Target, a DUF6894 domain-containing protein from Microvirga: MRYYFHLVSDQTQFLDHTGLDIPDLATAKDEVQNTLAQLRRTMDDVEDWAGWRLEVVSSEGSLLCSVSLMATVH

Starting antibody Fv: VH: DVQLKQSGPGLVQPSQSLSITCTVSGFSYIQRVIHWVRQSPGKGLEWLGVIYSKGRTDYNAAFISRLTISKDNSKSQVFFKMNSLQANDTGIYYCGREVFLAQRLYWGQGTSVTVSS VL: DIQMTQTTSSLSASLGDRVTISCRASQDISYELNWYQQKPDGTVKLLIYYSYNLESGVPSRFSGSGSGTDYSLTISNLEQEDIATYFCQQSYEDPYTFGGGTKLEIK

In silico complex, binder last:
């Protein structure tokens, strides 16, 4: 199934018009975690990313996740 | 549509420095992640390092002592400088723009570098 | 570091043939595998990302497959412009690493 990885904030959004074809839901969940780690690794100014979320939706419109880029493990 | 254009000298004497400029057009602020990769006869393709949108860098440990990557966002330019070149540094040097999804690369045209004795 | 192996360094085929180029990772890379074409002039272009996702503008005669440690690039209906060296690349972890390349020649 194809999934779209959108970067969104209250004011602005970067919509993924390409998407990624992923073989199954378990793999899609793994890819969400890898994408979050990648985005957090590329963030080099915390203030620029405050209020941003990764929203991943399927081609059928189902929401897989909506996760803050600034979320931390505590 | 995405263009990465490289400039810099192709012939370098031993112990000299290599400087390459990568000019990147047609992308937004958050997509300014530039990798450097070289191709050499002895080691094939090697990842050298990356510079992120605001200038943070990560380097291949084998090159960290002599490699500096920097950028000027106002000119859409990324600068690659490697010191103390030797013959085994001969090869083709590429800049590559990382695309957000799947960490795939769009490549510059390459800079052929020969380190003469 | 993850080692990427392309055991076939060169391959000869005829126009119209179907060819398959293999790539193996030293560990599970969970579809995080990209394919690049390097033309004789040194130009490098993305063909396939995430194992089997075709890049926009790339002809549909190119396809990818594989999972875990074993991946393949297939070129069907081989054309003269397909003379190139083909590299796999893992994007699973830093540093990104590449296969040794497979040079494709038309006989």
């Amino acid at each position: 199934m194809r999934y779209y990885f959108h970067l969104v904030s209250d004011q602005t959004q970067f919509l993924d018009h390409t998407g990624l074809d992923i073989p199954d839901l378990a793999t899609a969940k793994d890819e969400v975690q890898n994408t979050l780690a990648q985005l957090r690794r590329t963030m080099d100014d915390v203030e620029d990313w405050a209020g941003w979320r990764l929203e991943v939706v399927s081609s059928e419109g189902s929401l897989l996740c909506s996760v803050s880029l600034m979320a931390t493990v505590h | 549509d995405v263009q990465l254009k490289q400039s810099g000298p192709g012939l370098v004497q031993p112990s000299q420095s290599l400087s390459i400029t990568c000019t990147v057009s047609g992308f937004s602020y958050i997509q300014r992640v530039i990798h450097w990769v070289r191709q050499s006869p002895g080691k094939g393709l090697e990842w050298l390092g990356v510079i992120y949108s605001k200038g943070r860098t990560d380097y291949n440990a084998a090159f960290i002592s002599r490699l500096t990557i920097s950028k000027d966002n106002s000119k859409s330019q990324v600068f690659f400088k490697m010191n103390s070149l030797q013959a085994n540094d001969t090869g083709i040097y590429y800049c590559g723009r990382e695309v957000f999804l799947a960490q795939r690369l769009y490549w510059g045209q390459g800079t052929s570098v020969t380190v003469s004795s | 570091d993850i080692q990427m192996t392309q055991t076939t360094s060169s391959l000869s085929a005829s126009l119209g043939d179907r060819v398959t180029i293999s790539c193996r990772a030293s560990q599970d890379i969970s579809y995080e595998l990209n394919w690049y074409q390097q033309k004789p002039d040194g130009t490098v272009k993305l063909l396939i990302y995430y194992s089997y996702n075709l890049e926009s503008g790339v002809p549909s005669r190119f396809s990818g497959s594989g999972s875990g440690t074993d991946y393949s690039l297939t070129i069907s209906n081989l054309e003269q412009e397909d003379i190139a060296t083909y590299f796999c690349q893992q994007s699973y972890e830093d540093p990104y690493t590449f296969g040794g390349g497979t040079k494709l020649e038309i006989k």

The site combines a hydrophobic patch (Phe5, Leu7, Leu39), a stretch from Leu20 to Pro23, and a helix leading through Thr42 toward acidic Asp44 and Asp48. Binder residues are marked HC (heavy chain) or LC (light chain), and unmarked residues are the target's. Numbering is sequential along each chain. All structures and binding effects here are computed, not measured.

Each trial modifies the baseline, the best design so far. Mutations carry forward only where stated.

## Trial 1

Problem: HC Arg32 makes no steady contact, while HC Leu101 touches Phe5, Gly19 and Leu20. What do HC R32N and HC L101P do?

Solution: Predicted affinity is higher, and both enter the baseline. HC Pro101 meets Phe5, Asp16 and Leu20, HC Asn32 stays unengaged, and LC Tyr49 and LC Asn53 gain hydrogen bonds to Arg2. Proline may stiffen the loop, though either mutation could be responsible.

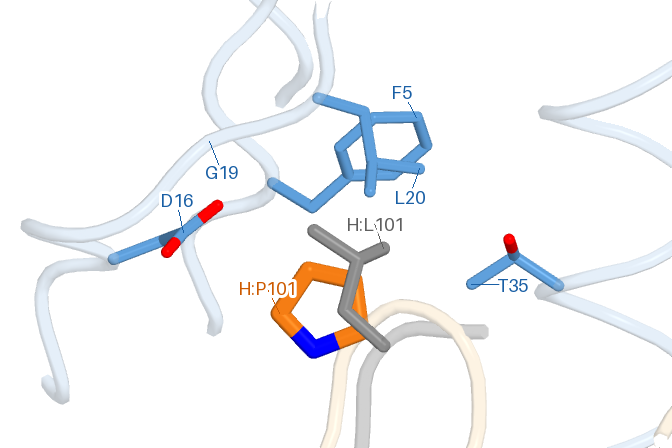
HC L101P near Phe5, Asp16 and Leu20, with the old side chain gray, the new orange and target residues blue. Each close-up shows one of several predicted models, with close polar atoms joined by dashes; a bond that most other predictions lack is treated as absent in the text.

## Trial 2

Problem: HC Tyr52 rests on Thr42, and HC Phe100 on Phe5, Leu7, Thr35 and Leu39. What follows from HC Y52Q and HC F100L?

Solution: Predicted affinity is about the same. HC Gln52 still meets Thr42, while HC Leu100 loses Phe5 and Leu7. A new backbone hydrogen bond between HC Ser53 and Thr42 may help compensate.

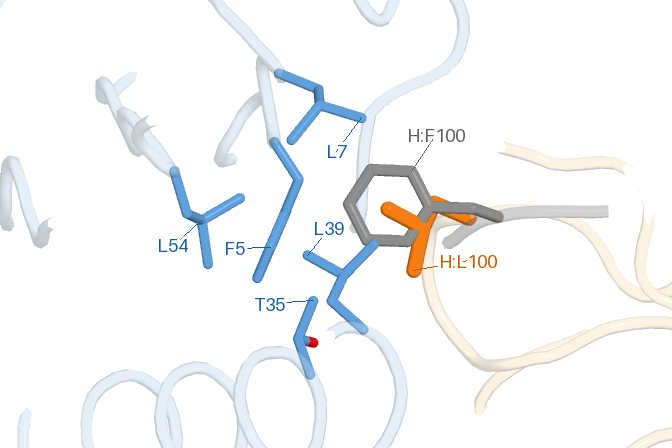
HC F100L among Phe5, Leu7, Thr35 and Leu39.

## Trial 3

Problem: HC Arg104 grazes Thr18, LC Tyr31 covers Pro23 and Thr27, and LC Tyr92 brushes Asn34 and Gln38. How do HC R104A, LC Y31I and LC Y92F fare?

Solution: They are predicted to destabilize the complex greatly. HC Ala104 loses contact, and LC Ile31 trades Pro23 for Glu31, although the LC Phe92 backbone bonds to Gln38. Looser packing around Pro23 may contribute.

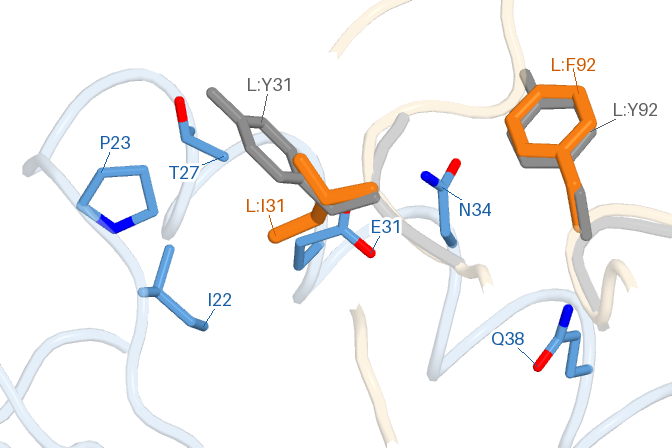
LC Y31I and LC Y92F with Pro23, Thr27 and Gln38.

## Trial 4

Problem: HC Tyr52 touches Thr42, while LC Ser30 has no steady partner. What about HC Y52N with LC S30L?

Solution: Predicted affinity is lower. HC Asn52 hydrogen-bonds to the Thr42 backbone, and LC Leu30 only grazes Glu31. HC Lys54 and HC Gly55 lose backbone bonds to Asp44, a possible cost, though trial 2 tolerates that loss.

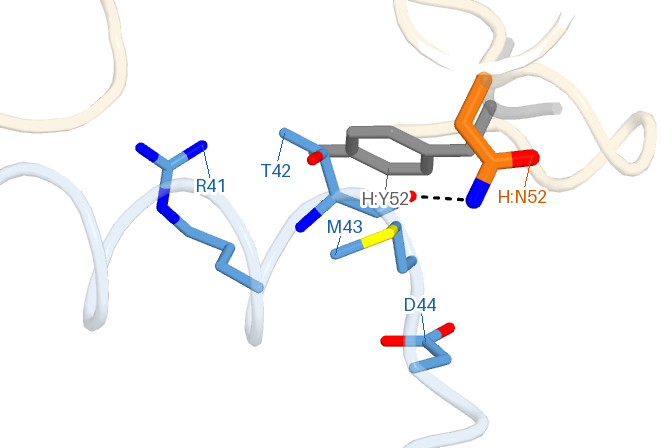
HC Y52N beside Thr42 and Asp44.

## Trial 5

Problem: HC Ser28 brushes Phe14, the HC Gly55 backbone bonds to Asp44, and LC Tyr52 lies against Asp21 and Pro23, hydrogen-bonding to the former's backbone. What do HC S28Y, HC G55I and LC Y52F change?

Solution: Predicted affinity hardly moves. HC Tyr28 settles against Phe14, HC Ile55 keeps the backbone bond, and LC Phe52 retains the packing without the hydrogen bond. Gains and losses may cancel.

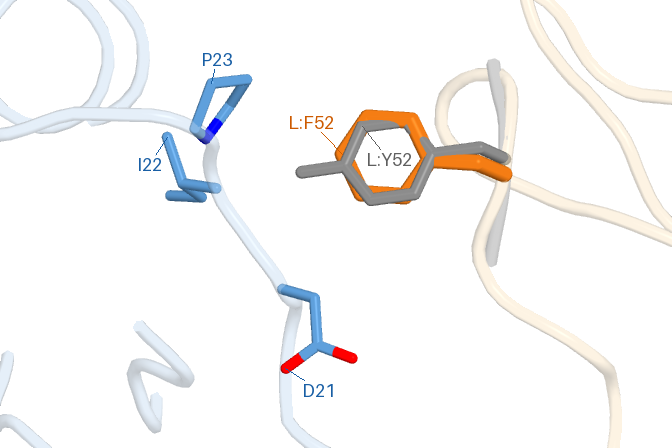
LC Y52F beside Asp21, Ile22 and Pro23.

## Trial 6

Problem: HC Arg56 hydrogen-bonds to the Arg41 backbone, and LC Ser30 is unengaged. What happens with HC R56F and LC S30Y?

Solution: The pair is predicted to destabilize the complex. HC Phe56 lies against Asp44, and LC Tyr30 finds no partner. A nonpolar ring probably suits this acidic region less well than arginine.

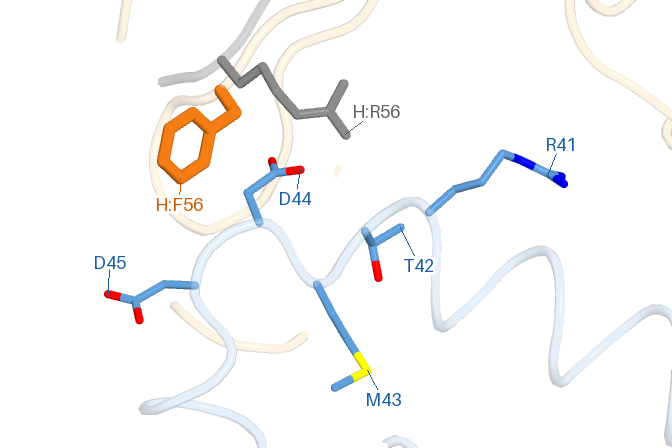
HC R56F near Arg41, Asp44 and Asp45.

## Trial 7

Problem: LC Tyr49 touches Thr18 and Leu20, LC Asn53 bonds to the Asp21 backbone, and both hydrogen-bond to Arg2. How do LC Y49N and LC N53D compare?

Solution: Predicted affinity is much lower. LC Asp53 forms a salt bridge with Arg2 but loses Asp21, and LC Asn49 scarcely reaches Leu20. The charge pair apparently cannot replace the lost packing and hydrogen bonds.

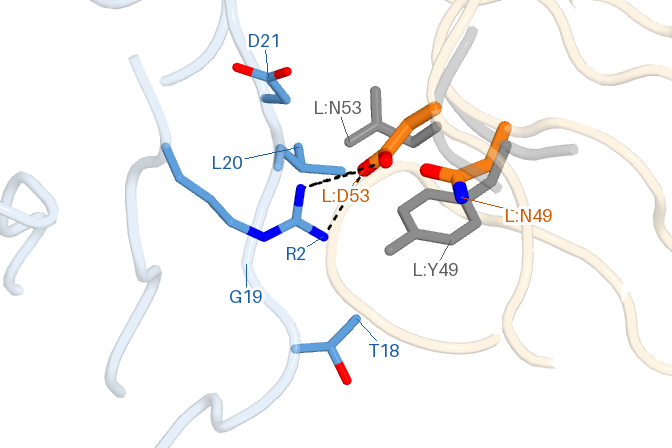
LC Y49N and LC N53D with Arg2, Leu20 and Asp21.

## Trial 8

Problem: HC Ser53 grazes Asp44, HC Phe100 occupies the hydrophobic patch, and LC Tyr31 covers Pro23 and Thr27. What results from HC S53G, HC F100L and LC Y31T?

Solution: The set is predicted to destabilize the complex severely. HC Leu100 keeps only Leu39, and the other two make no steady contact. Since trial 2 tolerates HC F100L, the other mutations or their combination with it probably matter.

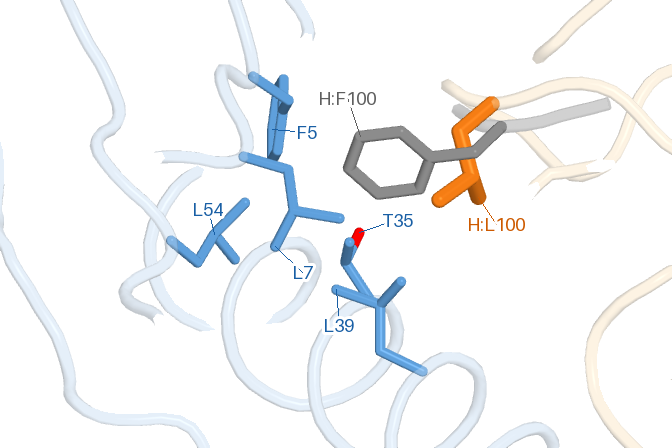
HC F100L with Phe5, Leu7 and Leu39.

## Trial 9

Problem: HC Ile30 touches Phe14 and Trp49, and LC Tyr96 hydrogen-bonds to Gln38. What do HC I30L and LC Y96F do?

Solution: Predicted affinity is essentially unchanged. HC Leu30 exchanges Trp49 for Trp52, plausibly a similar hydrophobic contact. LC Phe96 loses the Gln38 bond, which seems dispensable.

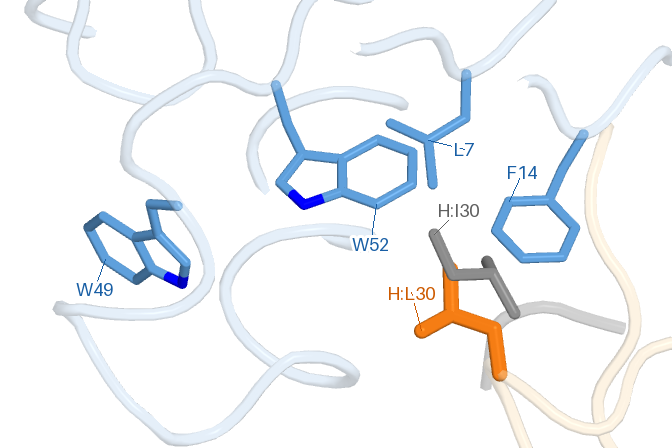
HC I30L among Phe14, Trp49 and Trp52.

## Trial 10

Problem: HC Gln31 rests on Trp49, and LC Tyr96 bonds to Gln38. What about HC Q31N with LC Y96F?

Solution: Predicted affinity stays about level. Neither new residue holds a contact, but HC Arg104 gains a hydrogen bond to Thr18. The lost contacts may be minor or offset.

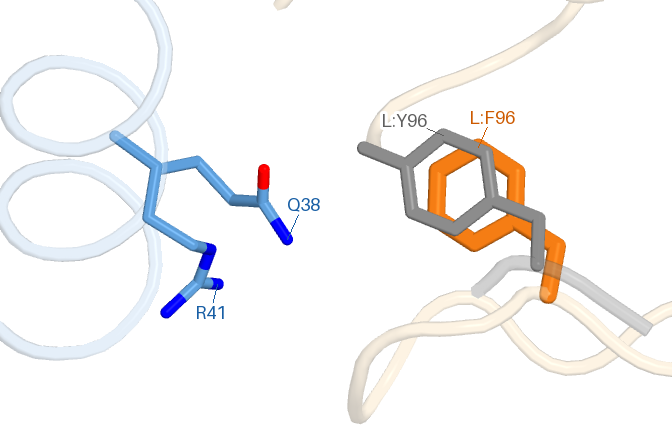
LC Y96F near Gln38 and Arg41.

## Trial 11

Problem: HC Tyr52 meets Thr42, and LC Asn53 bonds to Arg2 and the Asp21 backbone. How do HC Y52K and LC N53D fare?

Solution: Predicted affinity is lower. HC Lys52 adds a bond to the Arg41 backbone. LC Asp53 pairs with Arg2 but sits close to negatively charged Asp21, so repulsion may outweigh the gains.

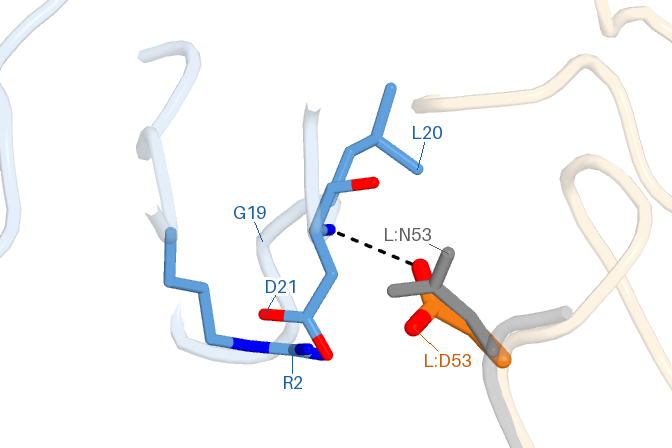
LC N53D with Arg2 and Asp21.

## Trial 12

Problem: HC Pro101 touches Phe5, Asp16 and Leu20, while LC Tyr52 engages Asp21 and Pro23. What follows from HC P101G and LC Y52F?

Solution: Predicted affinity is far lower. HC Gly101 has no steady contact, LC Phe52 keeps only its packing, and the LC bonds to Arg2 disappear. Because trial 5 tolerates LC Y52F, flexible glycine is the likelier cause.

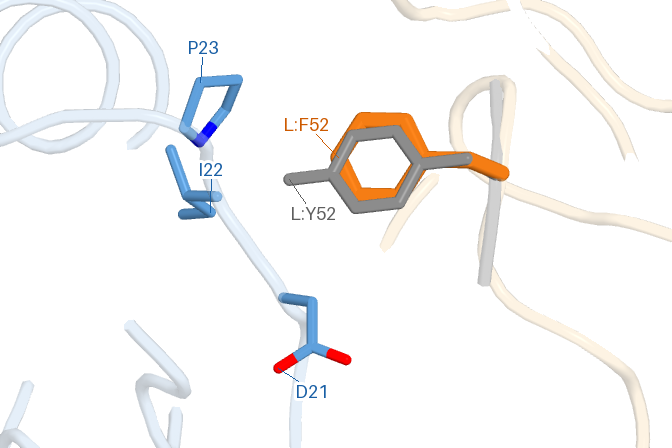
LC Y52F with Asp21 and Pro23.

## Trial 13

Problem: LC Tyr49 engages Arg2, Thr18 and Leu20, and LC Tyr50 touches Leu20, Ile22 and Glu31. What do LC Y49S and LC Y50I change?

Solution: They are predicted to destabilize the complex. LC Ser49 only brushes Leu20, and LC Ile50 loses Ile22. Broad rings probably cover this stretch better.

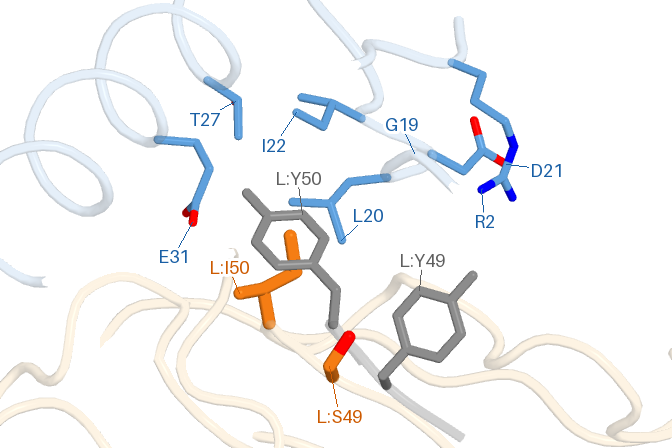
LC Y49S and LC Y50I near Leu20, Ile22 and Glu31.

## Trial 14

Problem: HC Pro101 meets Phe5, Asp16 and Leu20, and LC Tyr52 meets Asp21 and Pro23. What happens with HC P101Q and LC Y52S?

Solution: Predicted affinity is lower. HC Gln101 bonds to the Phe5 backbone but loses Leu20, while LC Ser52 falls out of contact. Reduced packing at either position could explain it.

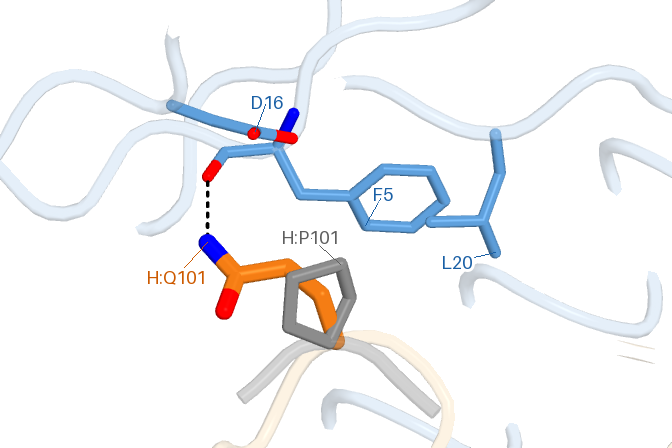
HC P101Q with Phe5, Asp16 and Leu20.

## Trial 15

Problem: HC Gln31 touches Trp49, HC Ser53 grazes Asp44, and LC Tyr96 bonds to Gln38. How do HC Q31N, HC S53R and LC Y96F fare?

Solution: They are predicted to stabilize the complex, and all join the baseline. HC Arg53 hydrogen-bonds to the Thr42 side chain and backbone, reaches Trp49, and bonds to Asp44 through its own backbone. The other two make little contact and are neutral together in trial 10, which points to HC S53R.

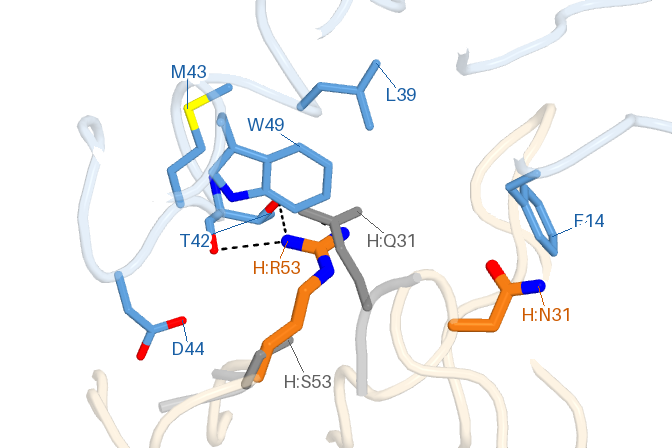
HC S53R and HC Q31N with Phe14, Thr42, Asp44 and Trp49.

## Trial 16

Problem: HC Tyr52 rests on Thr42, and HC Gln103 on Gln38. What do HC Y52L and HC Q103P do?

Solution: Predicted affinity is higher, and both are kept. Each retains its partner, and HC Ala102 gains Leu20, while some nearby contacts vanish. The contacts offer no clear explanation, though proline may help shape the loop.

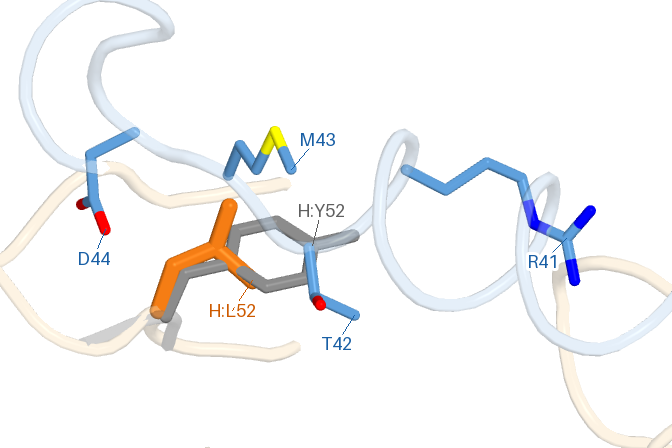
HC Y52L beside Arg41 and Thr42.

## The resulting design

The best design carries the mutations of trials 1, 15 and 16, with predicted affinity far higher than at the start: VH: DVQLKQSGPGLVQPSQSLSITCTVSGFSYINNVIHWVRQSPGKGLEWLGVILRKGRTDYNAAFISRLTISKDNSKSQVFFKMNSLQANDTGIYYCGREVFPAPRLYWGQGTSVTVSS VL: DIQMTQTTSSLSASLGDRVTISCRASQDISYELNWYQQKPDGTVKLLIYYSYNLESGVPSRFSGSGSGTDYSLTISNLEQEDIATYFCQQSYEDPFTFGGGTKLEIK

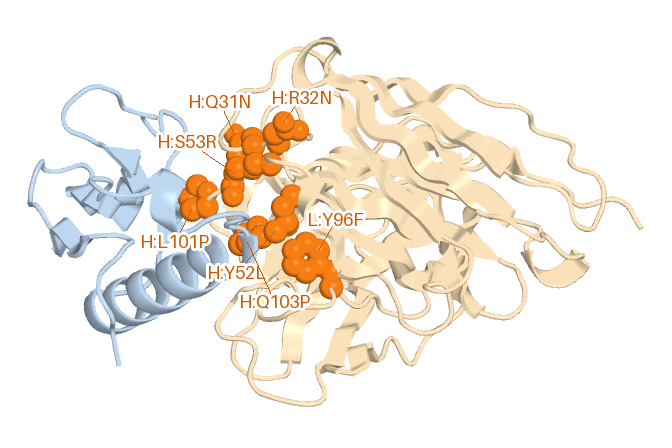
The final complex, with the target pale blue, the binder pale orange and mutated side chains as orange spheres.

Around the hydrophobic patch, the predictions favor nonpolar HC Ile30, HC Phe100 and HC Pro101, with HC Pro103 against Gln38. Near Thr42 and Asp44, they favor hydrogen-bonding HC Arg53 and HC Arg56 beside nonpolar HC Leu52. From Leu20 to Thr27, they favor aromatic rings at LC positions 31, 49, 50 and 52, plus neutral LC Asn53.

They disfavor shrinking those rings, an acid beside Asp21, glycine at HC 101 and phenylalanine at HC 56. These preferences are inferred from mutations made in combination.